# Fitting a minibinder to a mycobacterial-order Aha1-like domain

The surface this binder covers is mostly one long helix, with loops and a short stretch of strand alongside. The helix is polar and charged at one end, then flattens at a pair of glycines beside a hydrophobic proline and leucine. It belongs to the Activator of Hsp90 ATPase homologue 1/2-like C-terminal domain-containing protein from Mycobacteriales, and the 90-residue minibinder meets it with its first two helices.

Target sequence: MTTDYDRIEREITIDAPAQRVWDLVSEPGWYINDERITEHRIERDGDVAIVTDPTHGKFALRTVTLDEPRYAAFRWHIDADDLNSSSTLVEFWITPAPSGVVLRVVESGFASLDEPEANRRSRFDDHSGGWPLELGLAQKYLVGAAADA

Starting binder: SLAELARIYSEAVSNFEEVPGELDEKVGGYALKRTRAHLEHLRRMAEEAGPDSPAARATLARVDELLRRLDAAEEAFYALFPEYRRRNPR

Here is the predicted structure of the unmutated complex.
Amino acid sequence: MTTDYDRIEREITIDAPAQRVWDLVSEPGWYINDERITEHRIERDGDVAIVTDPTHGKFALRTVTLDEPRYAAFRWHIDADDLNSSSTLVEFWITPAPSGVVLRVVESGFASLDEPEANRRSRFDDHSGGWPLELGLAQKYLVGAAADA
Amino acid sequence: SLAELARIYSEAVSNFEEVPGELDEKVGGYALKRTRAHLEHLRRMAEEAGPDSPAARATLARVDELLRRLDAAEEAFYALFPEYRRRNPR
Repeated sequence: MTTDYDRIEREITIDAPAQRVWDLVSEPGWYINDERITEHRIERDGDVAIVTDPTHGKFALRTVTLDEPRYAAFRWHIDADDLNSSSTLVEFWITPAPSGVVLRVVESGFASLDEPEANRRSRFDDHSGGWPLELGLAQKYLVGAAADA
Repeated sequence: SLAELARIYSEAVSNFEEVPGELDEKVGGYALKRTRAHLEHLRRMAEEAGPDSPAARATLARVDELLRRLDAAEEAFYALFPEYRRRNPR
């Protein structure tokens, strides 16, 4: 019972250089999309980025670690209007593969979010389905565009 | 996989059916929109797989049922948050 709403792990192989994948995933909120990778409005203040999308709304992300080109970590706050609100940890790993890289996302801490259980479960369910779709968009975007161009 | 994604969204729709009064307007409204968008994306993926895939046909049937259930859950949500409907037409 303890972790069925706490942690999501998904990965995808991308036939692109690690640096190309890094340039995408090191941007806070790159994954806030519909069916295409889109450009987002980002307002930064220190380690905090407020990402605004006309369709999805506003998101507050705090950069935790940027280990270019291998690992990026962000805290994703539940309330973009409250920078002290609780957050999940979103981690991206970029590791070598025989052709390109493996991009892996881990989002964790859903069960500890400071909100009603129904809200925590709703976020977990949304992100559980969303991460594989967003990773597929990243793959299509990075492979479809010439990486060396 | 298509089947795994459909299972995940079955759980999400069940959550909306079970506890609509415990969701706040912001989180619940966003989750409803995202769930619908994701189910529609999943439908297009299954359609692209074609009629030669029994898994795609099973997924299409399941997505159609989940969208029907989501419509009913969304109506229950509108009863709790009438302003949400005016701001978020489908």

All structures and binding outcomes here come from computation, and none has been measured. Each candidate is made from the best design so far, the incumbent, and compared with it.

## Helix 2 and the target's loops

The first candidate combines E18Q, R34K, H41F and R44P, and is predicted to weaken binding. In the starting binder, Arg34 forms a salt bridge with target Asp34 and hydrogen bonds with His56 and the backbone of Asn33. Binder His41 rests on target Glu35 and Leu133, and binder Arg44 pairs with that same glutamate. The candidate cannot be placed reliably. Proline may disrupt helix 2, though any of the changes could contribute.

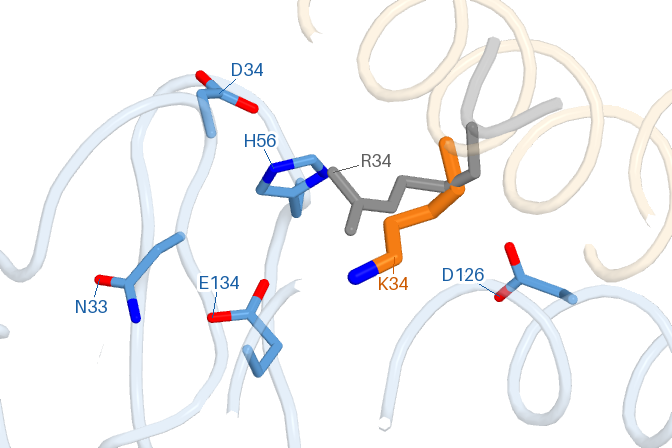
R34K, with the old side chain in gray, the new one in orange, and target residues including Asn33, Asp34 and His56 in blue. Only one of the repeated predictions is pictured each time, with dashes for its possible hydrogen bonds; some don't hold up in repeat predictions, and the text doesn't count them.

V27F scores about level with the incumbent and is not kept. The binder's valine touches target Asn119, while phenylalanine also reaches Ser122 and Arg123. There is room for a ring, but covering more of this polar surface seems to earn little.

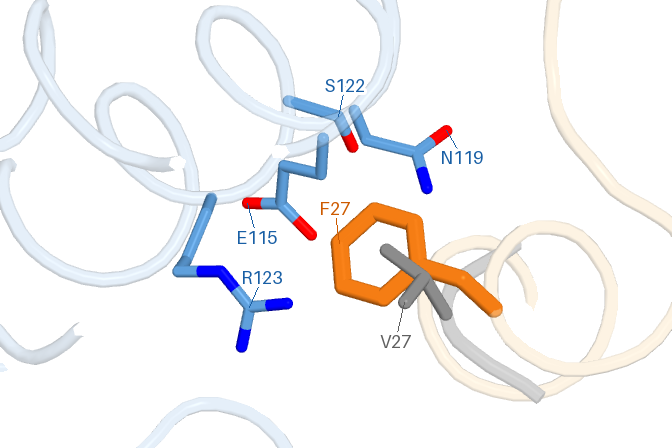
V27F beside target Asn119, Ser122 and Arg123.

## Around the glycine patch

I8E is predicted to impair binding. Binder Ile8 lies against target Ser128, and with glutamate there, no dependable complex emerges. A plausible reason is that the carboxylate is costly to bury, especially near the target's acidic Asp125.

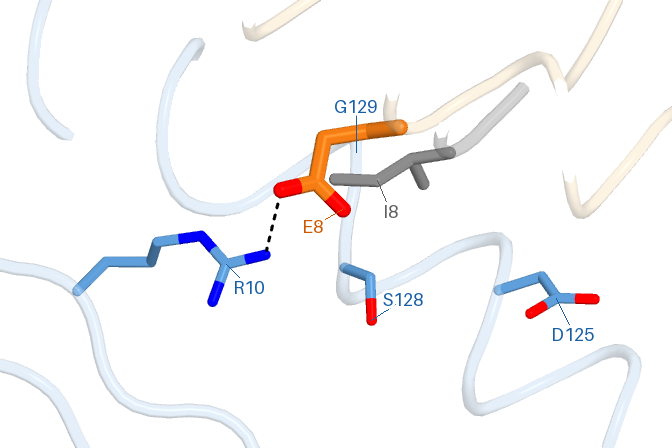
I8E with target Asp125, Ser128 and Gly129.

Together, I8L, D24N, V27Y and H38N score below the incumbent. Binder Leu8 covers target Ser128 and Gly129, and Tyr27 trades the contact with target Asn119 for Ser122 and Arg123, hydrogen bonding to the latter's backbone. Binder Asn38 still meets target Leu133, but His41 loses target Glu35. These mixed shifts point to no single cause.

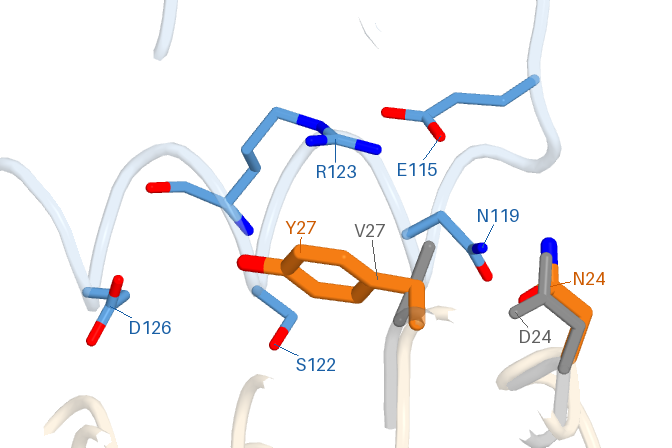
V27Y and D24N near target Asn119, Ser122 and Arg123.

L5N is predicted to destabilize the complex. Binder Leu5 sits on the nonpolar ring of target Pro132, and the asparagine version has no trustworthy placement. An amide of similar size probably cannot replace that hydrophobic contact.

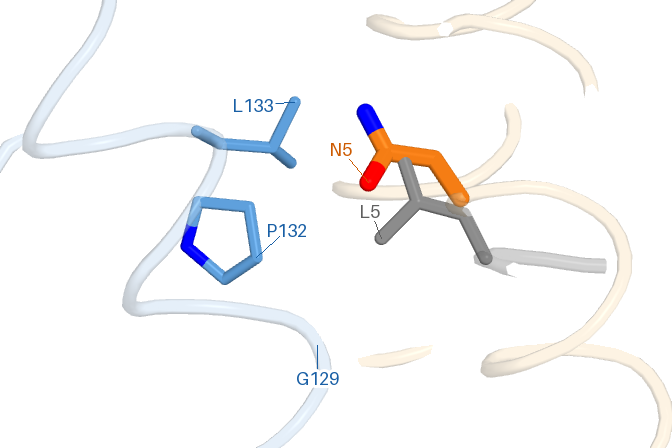
L5N facing target Gly129, Pro132 and Leu133.

R44K is predicted to be harmless but no help, so arginine stays. Lysine preserves the salt bridge with target Glu35 while contacts shift elsewhere, suggesting that either positive side chain can serve here.

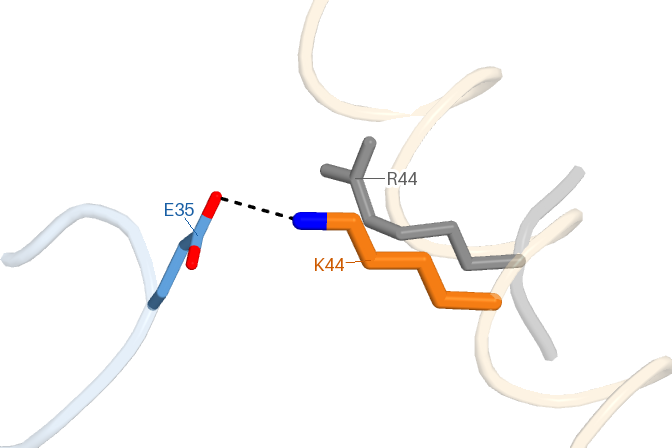
R44K opposite target Glu35.

The combination of Y9F, L23I and H38Y is predicted to strengthen binding and becomes the incumbent. Binder position 9 gives up hydrogen bonds to the backbone of target Gly129 and Gly130, but its ring stays on Gly129 and now meets Leu133. Binder Tyr38 adds target Gly130 to histidine's contact with Leu133, and Ile23 keeps target Ala118. Glycines leave a flat surface that suits aromatic rings, which may explain the gain, although the three changes share the credit.

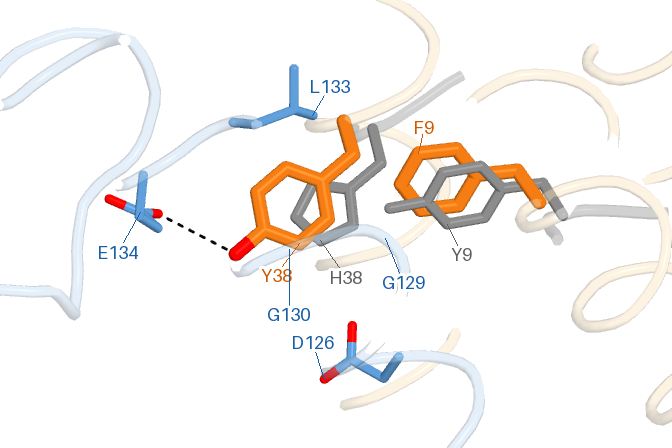
Y9F and H38Y around target Gly129, Gly130 and Leu133.

## Along helix 1

A candidate carrying L5F, I8V and E18K is predicted to weaken binding. Binder Phe5 extends beyond target Pro132 to Leu133, Val8 retains target Ser128, and Lys18 has no lasting partner. Meanwhile, binder His41 loses target Leu133 and Leu137, so packing gained on one helix may come at the other's expense.

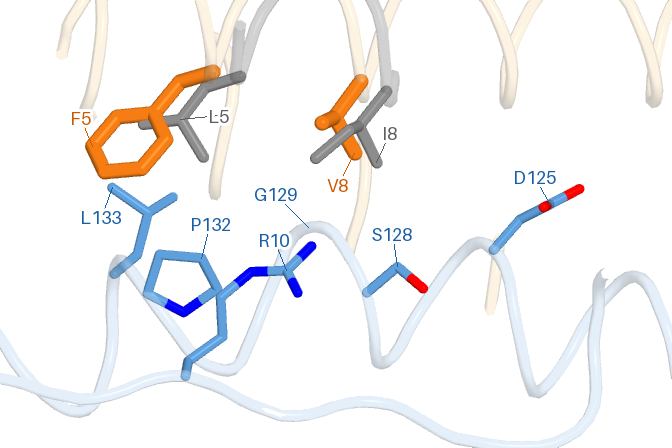
I8V and L5F with target Ser128, Pro132 and Leu133.

With E18Q, V19R, R62A and F81H, the design scores above the incumbent, and all four changes carry forward. Binder Glu18 and Val19 only graze target Arg121 and Ala118, respectively, and none of the new side chains holds a steady contact. Binder Lys33 gains a hydrogen bond to the backbone of target Thr55, but the contacts offer no direct explanation of what these changes do.

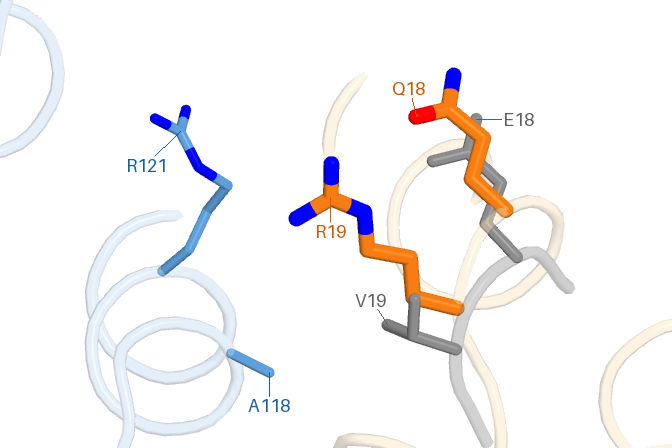
V19R and E18Q near target Ala118 and Arg121.

F9L is predicted to be harmful. Where the binder's phenylalanine covers target Gly129 and Leu133, leucine only brushes Gly129. Binder Tyr38 also loses a hydrogen bond that it makes to target Glu134 in the incumbent. Gains elsewhere, including a salt bridge from binder Glu48 to target Lys140, apparently cannot make up for the ring.

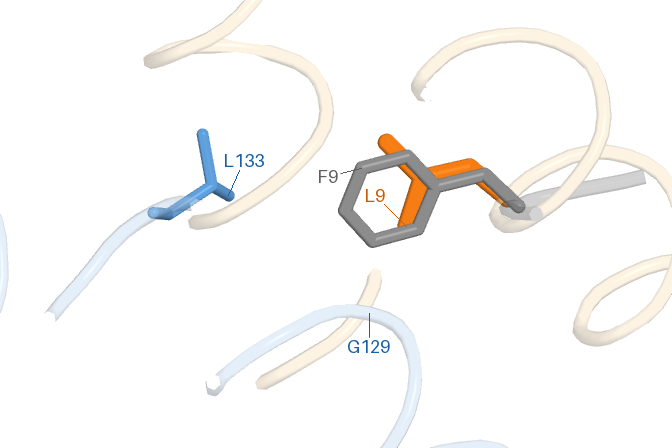
F9L beside target Gly129 and Leu133.

The set A12V, N15W, Y38S and H41D is predicted to impair binding. The binder moves to a different site, around target Arg70, Pro96 and Pro98. In the incumbent, binder Tyr38 and His41 both cover target Leu133, so small polar replacements may remove an anchor. The added bulk at binder positions 12 and 15 could also matter.

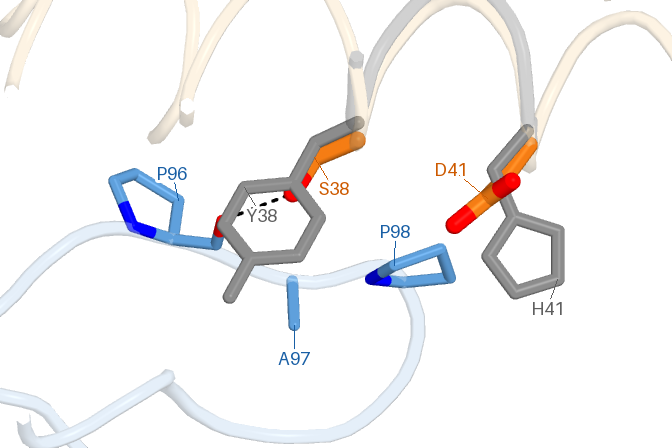
Y38S and H41D near target Pro96, Ala97 and Pro98, with the old binder laid onto the new pose.

F9Y, E11Y, E22Y and A31T together score far below the incumbent. Binder Phe9 is well seated beforehand, whereas Glu11, Glu22 and Ala31 only skim the target helix. Larger side chains might crowd those margins, but with no reliable structure for the complex, the cause stays open.

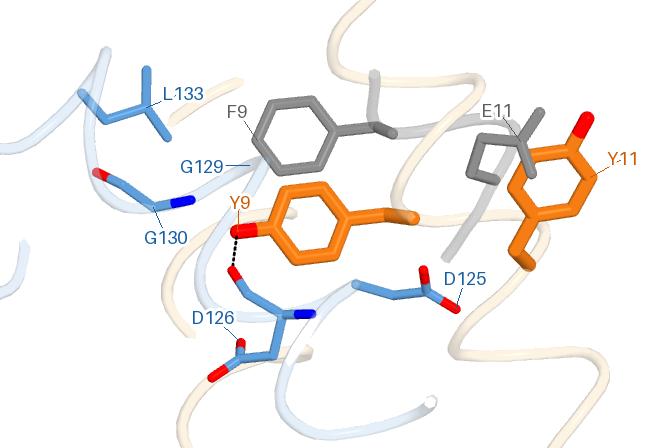
F9Y and E11Y with target Asp125, Gly129 and Leu133.

## The connecting loop and the interface center

I23T is predicted to weaken binding sharply. In the incumbent's loop, Ile23 nestles against target Ala118 and Ser122, and threonine keeps only Ala118. Binder Ile8, Asp24 and Tyr30 lose packing too, which suggests that a larger hydrophobic residue here helps seat both helices.

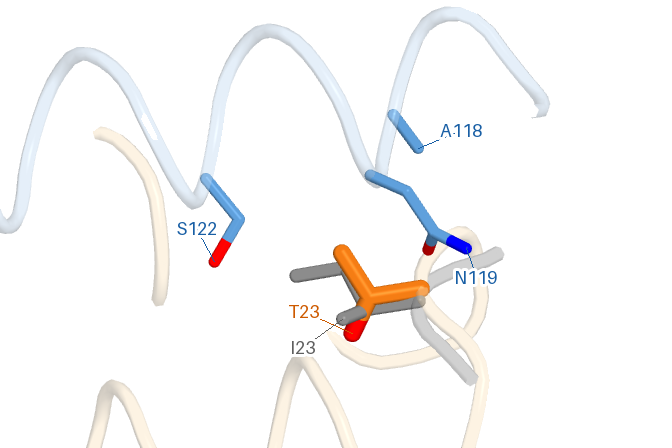
I23T next to target Ala118, Asn119 and Ser122.

R34Y is predicted to destabilize the complex. Tyrosine still leans on target His56, but arginine's salt bridge to Asp34 and its hydrogen bonds to Asn33 and His56 disappear. This acidic site seems to call for the charge and branched hydrogen bond donors that a neutral ring lacks.

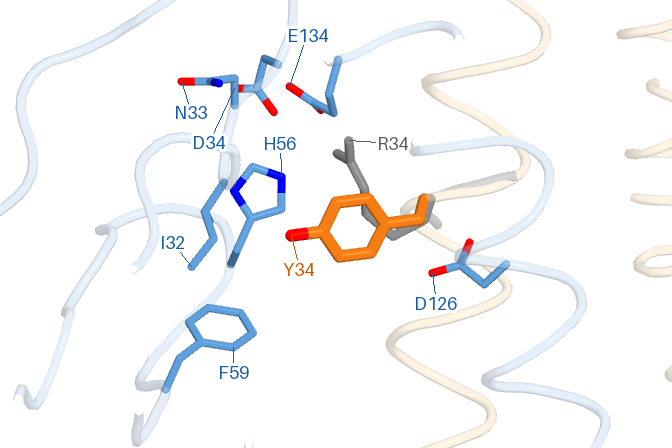
R34Y among target Asn33, Asp34, His56 and Asp126.

Combining F16N, D24F and M45E is predicted to impair binding severely. Binder Asp24 hydrogen bonds to target Asn119 through both backbone and side chain, and phenylalanine cannot supply the side-chain bond. Binder Phe16 and Met45 hardly reach the target, so making them polar might instead disturb the binder's own packing. No convincing complex is available to separate these effects.

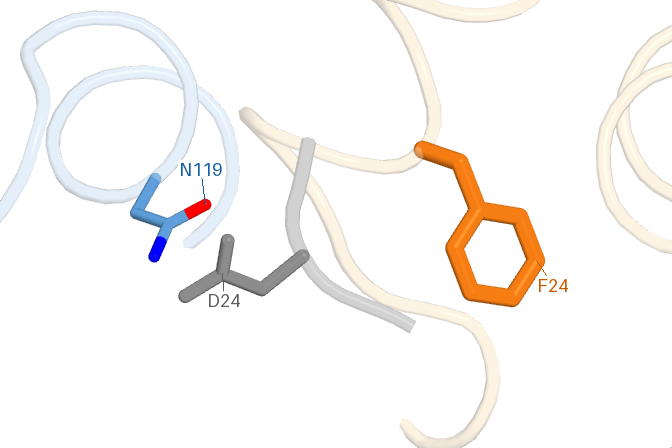
D24F beside target Asn119, with the variant laid onto the earlier design's pose.

F9Y alone is predicted to be harmless, with no gain to displace Phe9. Tyrosine hydrogen bonds to the backbone of target Gly129 but gives up Leu133, while binder Tyr38 switches its hydrogen bonding from target Glu134 to Asp126. Either ring appears to fit, so F9Y by itself does not account for the earlier large drop.

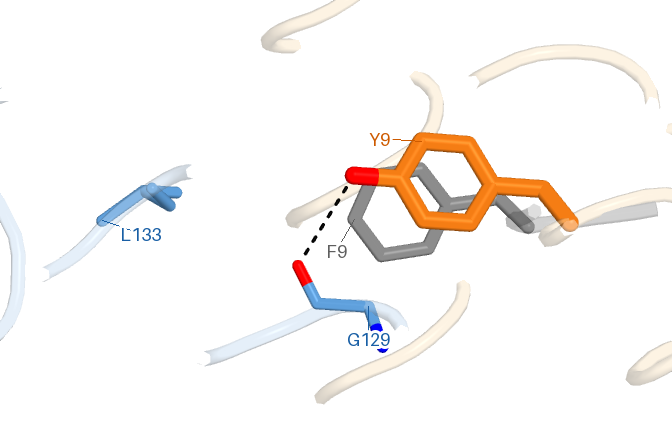
F9Y against target Gly129 and Leu133.

## The polar face of helix 2 and the end of helix 1

The candidate with E22Y, Y30H, K33L and R34K scores far below the incumbent. It alters neighboring contacts at once: binder Tyr30 on target His56 and Phe59, Lys33 on target Thr55, and the Arg34 network. Its position on the target is uncertain. Lysine may be a poor substitute for arginine here, but R34K is never tested alone.

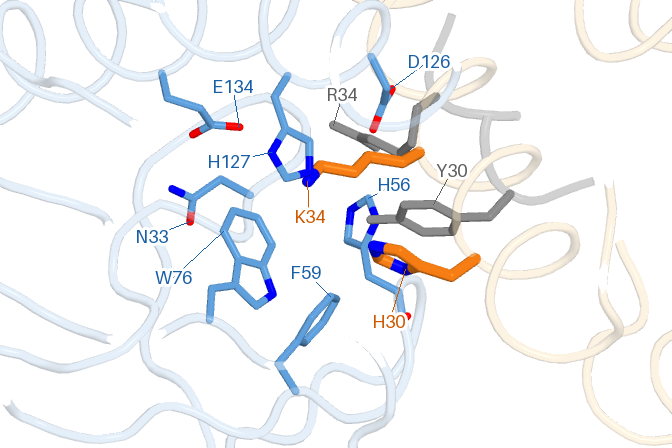
R34K and Y30H with target Asn33, His56, Phe59 and Asp126.

As a group, K33L, R34H, Y38L and R44E are predicted to be harmful. Binder His34 hydrogen bonds to target Asp126 but lacks the bridge to Asp34. The leucines forfeit hydrogen bonds to target Thr55 and Glu134, although Leu38 keeps its packing. Binder Glu44 lets go of target Glu35, as expected of like charges. The lost polar contacts probably add up.

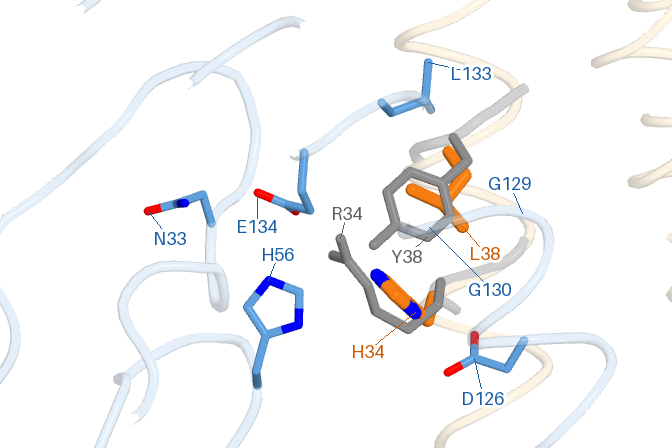
R34H and Y38L near target His56, Asp126, Leu133 and Glu134.

P20L is predicted to improve binding and is kept. Neither side chain has a steady target contact, yet binder Leu5, Asn15 and Arg19 gain packing against target Leu133, Asp125 and Arg121, respectively, while binder Tyr30 loses target His56. Proline lacks the backbone NH used in helical hydrogen bonds, so replacing it may let helix 1 settle more favorably.

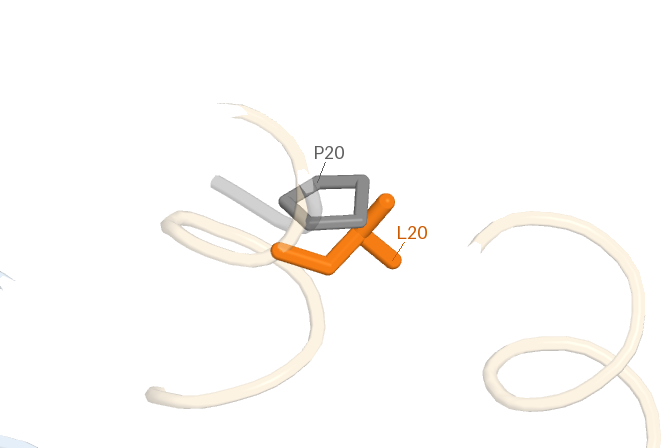
P20L, with no target residue close enough to be drawn.

## What this surface wants

The best design overall carries Y9F, E18Q, V19R, P20L, L23I, H38Y, R62A and F81H. It scores far above the start, and its interface is predicted with confidence.

Final binder: SLAELARIFSEAVSNFEQRLGEIDEKVGGYALKRTRAYLEHLRRMAEEAGPDSPAARATLAAVDELLRRLDAAEEAFYALHPEYRRRNPR

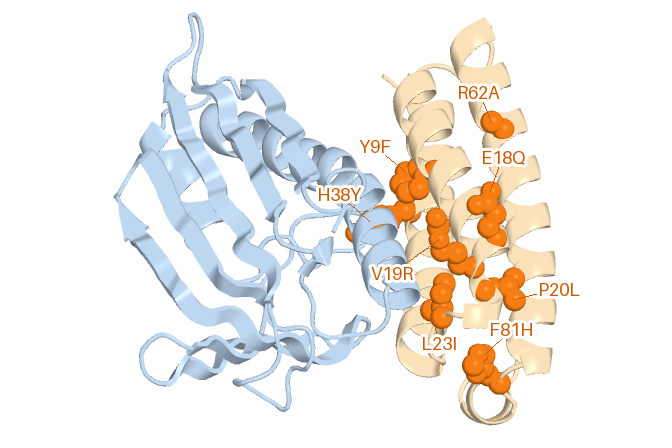
The final complex, with the target in pale blue, the binder in pale orange, and side chains that differ from the start as orange spheres.

The predictions favor nonpolar and aromatic cover over target Gly129, Gly130, Pro132 and Leu133. On the binder, that means leucine at position 5 and phenylalanine or tyrosine at 9. Tyr38 and His41 complete the patch, though their support comes only from combined changes. Isoleucine suits position 8 and also position 23, where the loop meets target Ala118 and Ser122.

The polar parts of the site favor matched partners: arginine at binder position 34 for target Asn33, Asp34 and His56, and arginine or lysine at 44 for target Glu35. Less directly, the results support hydrogen bonding side chains at binder positions 24 and 33. Away from the contacts, leucine is preferred to proline at 20.

The predictions argue against making binder positions 5, 8 or 23 polar, removing the ring at 9, or giving up Arg34. Extra contact is not enough in itself, since a ring at 27 touches more of the target with no predicted gain in binding.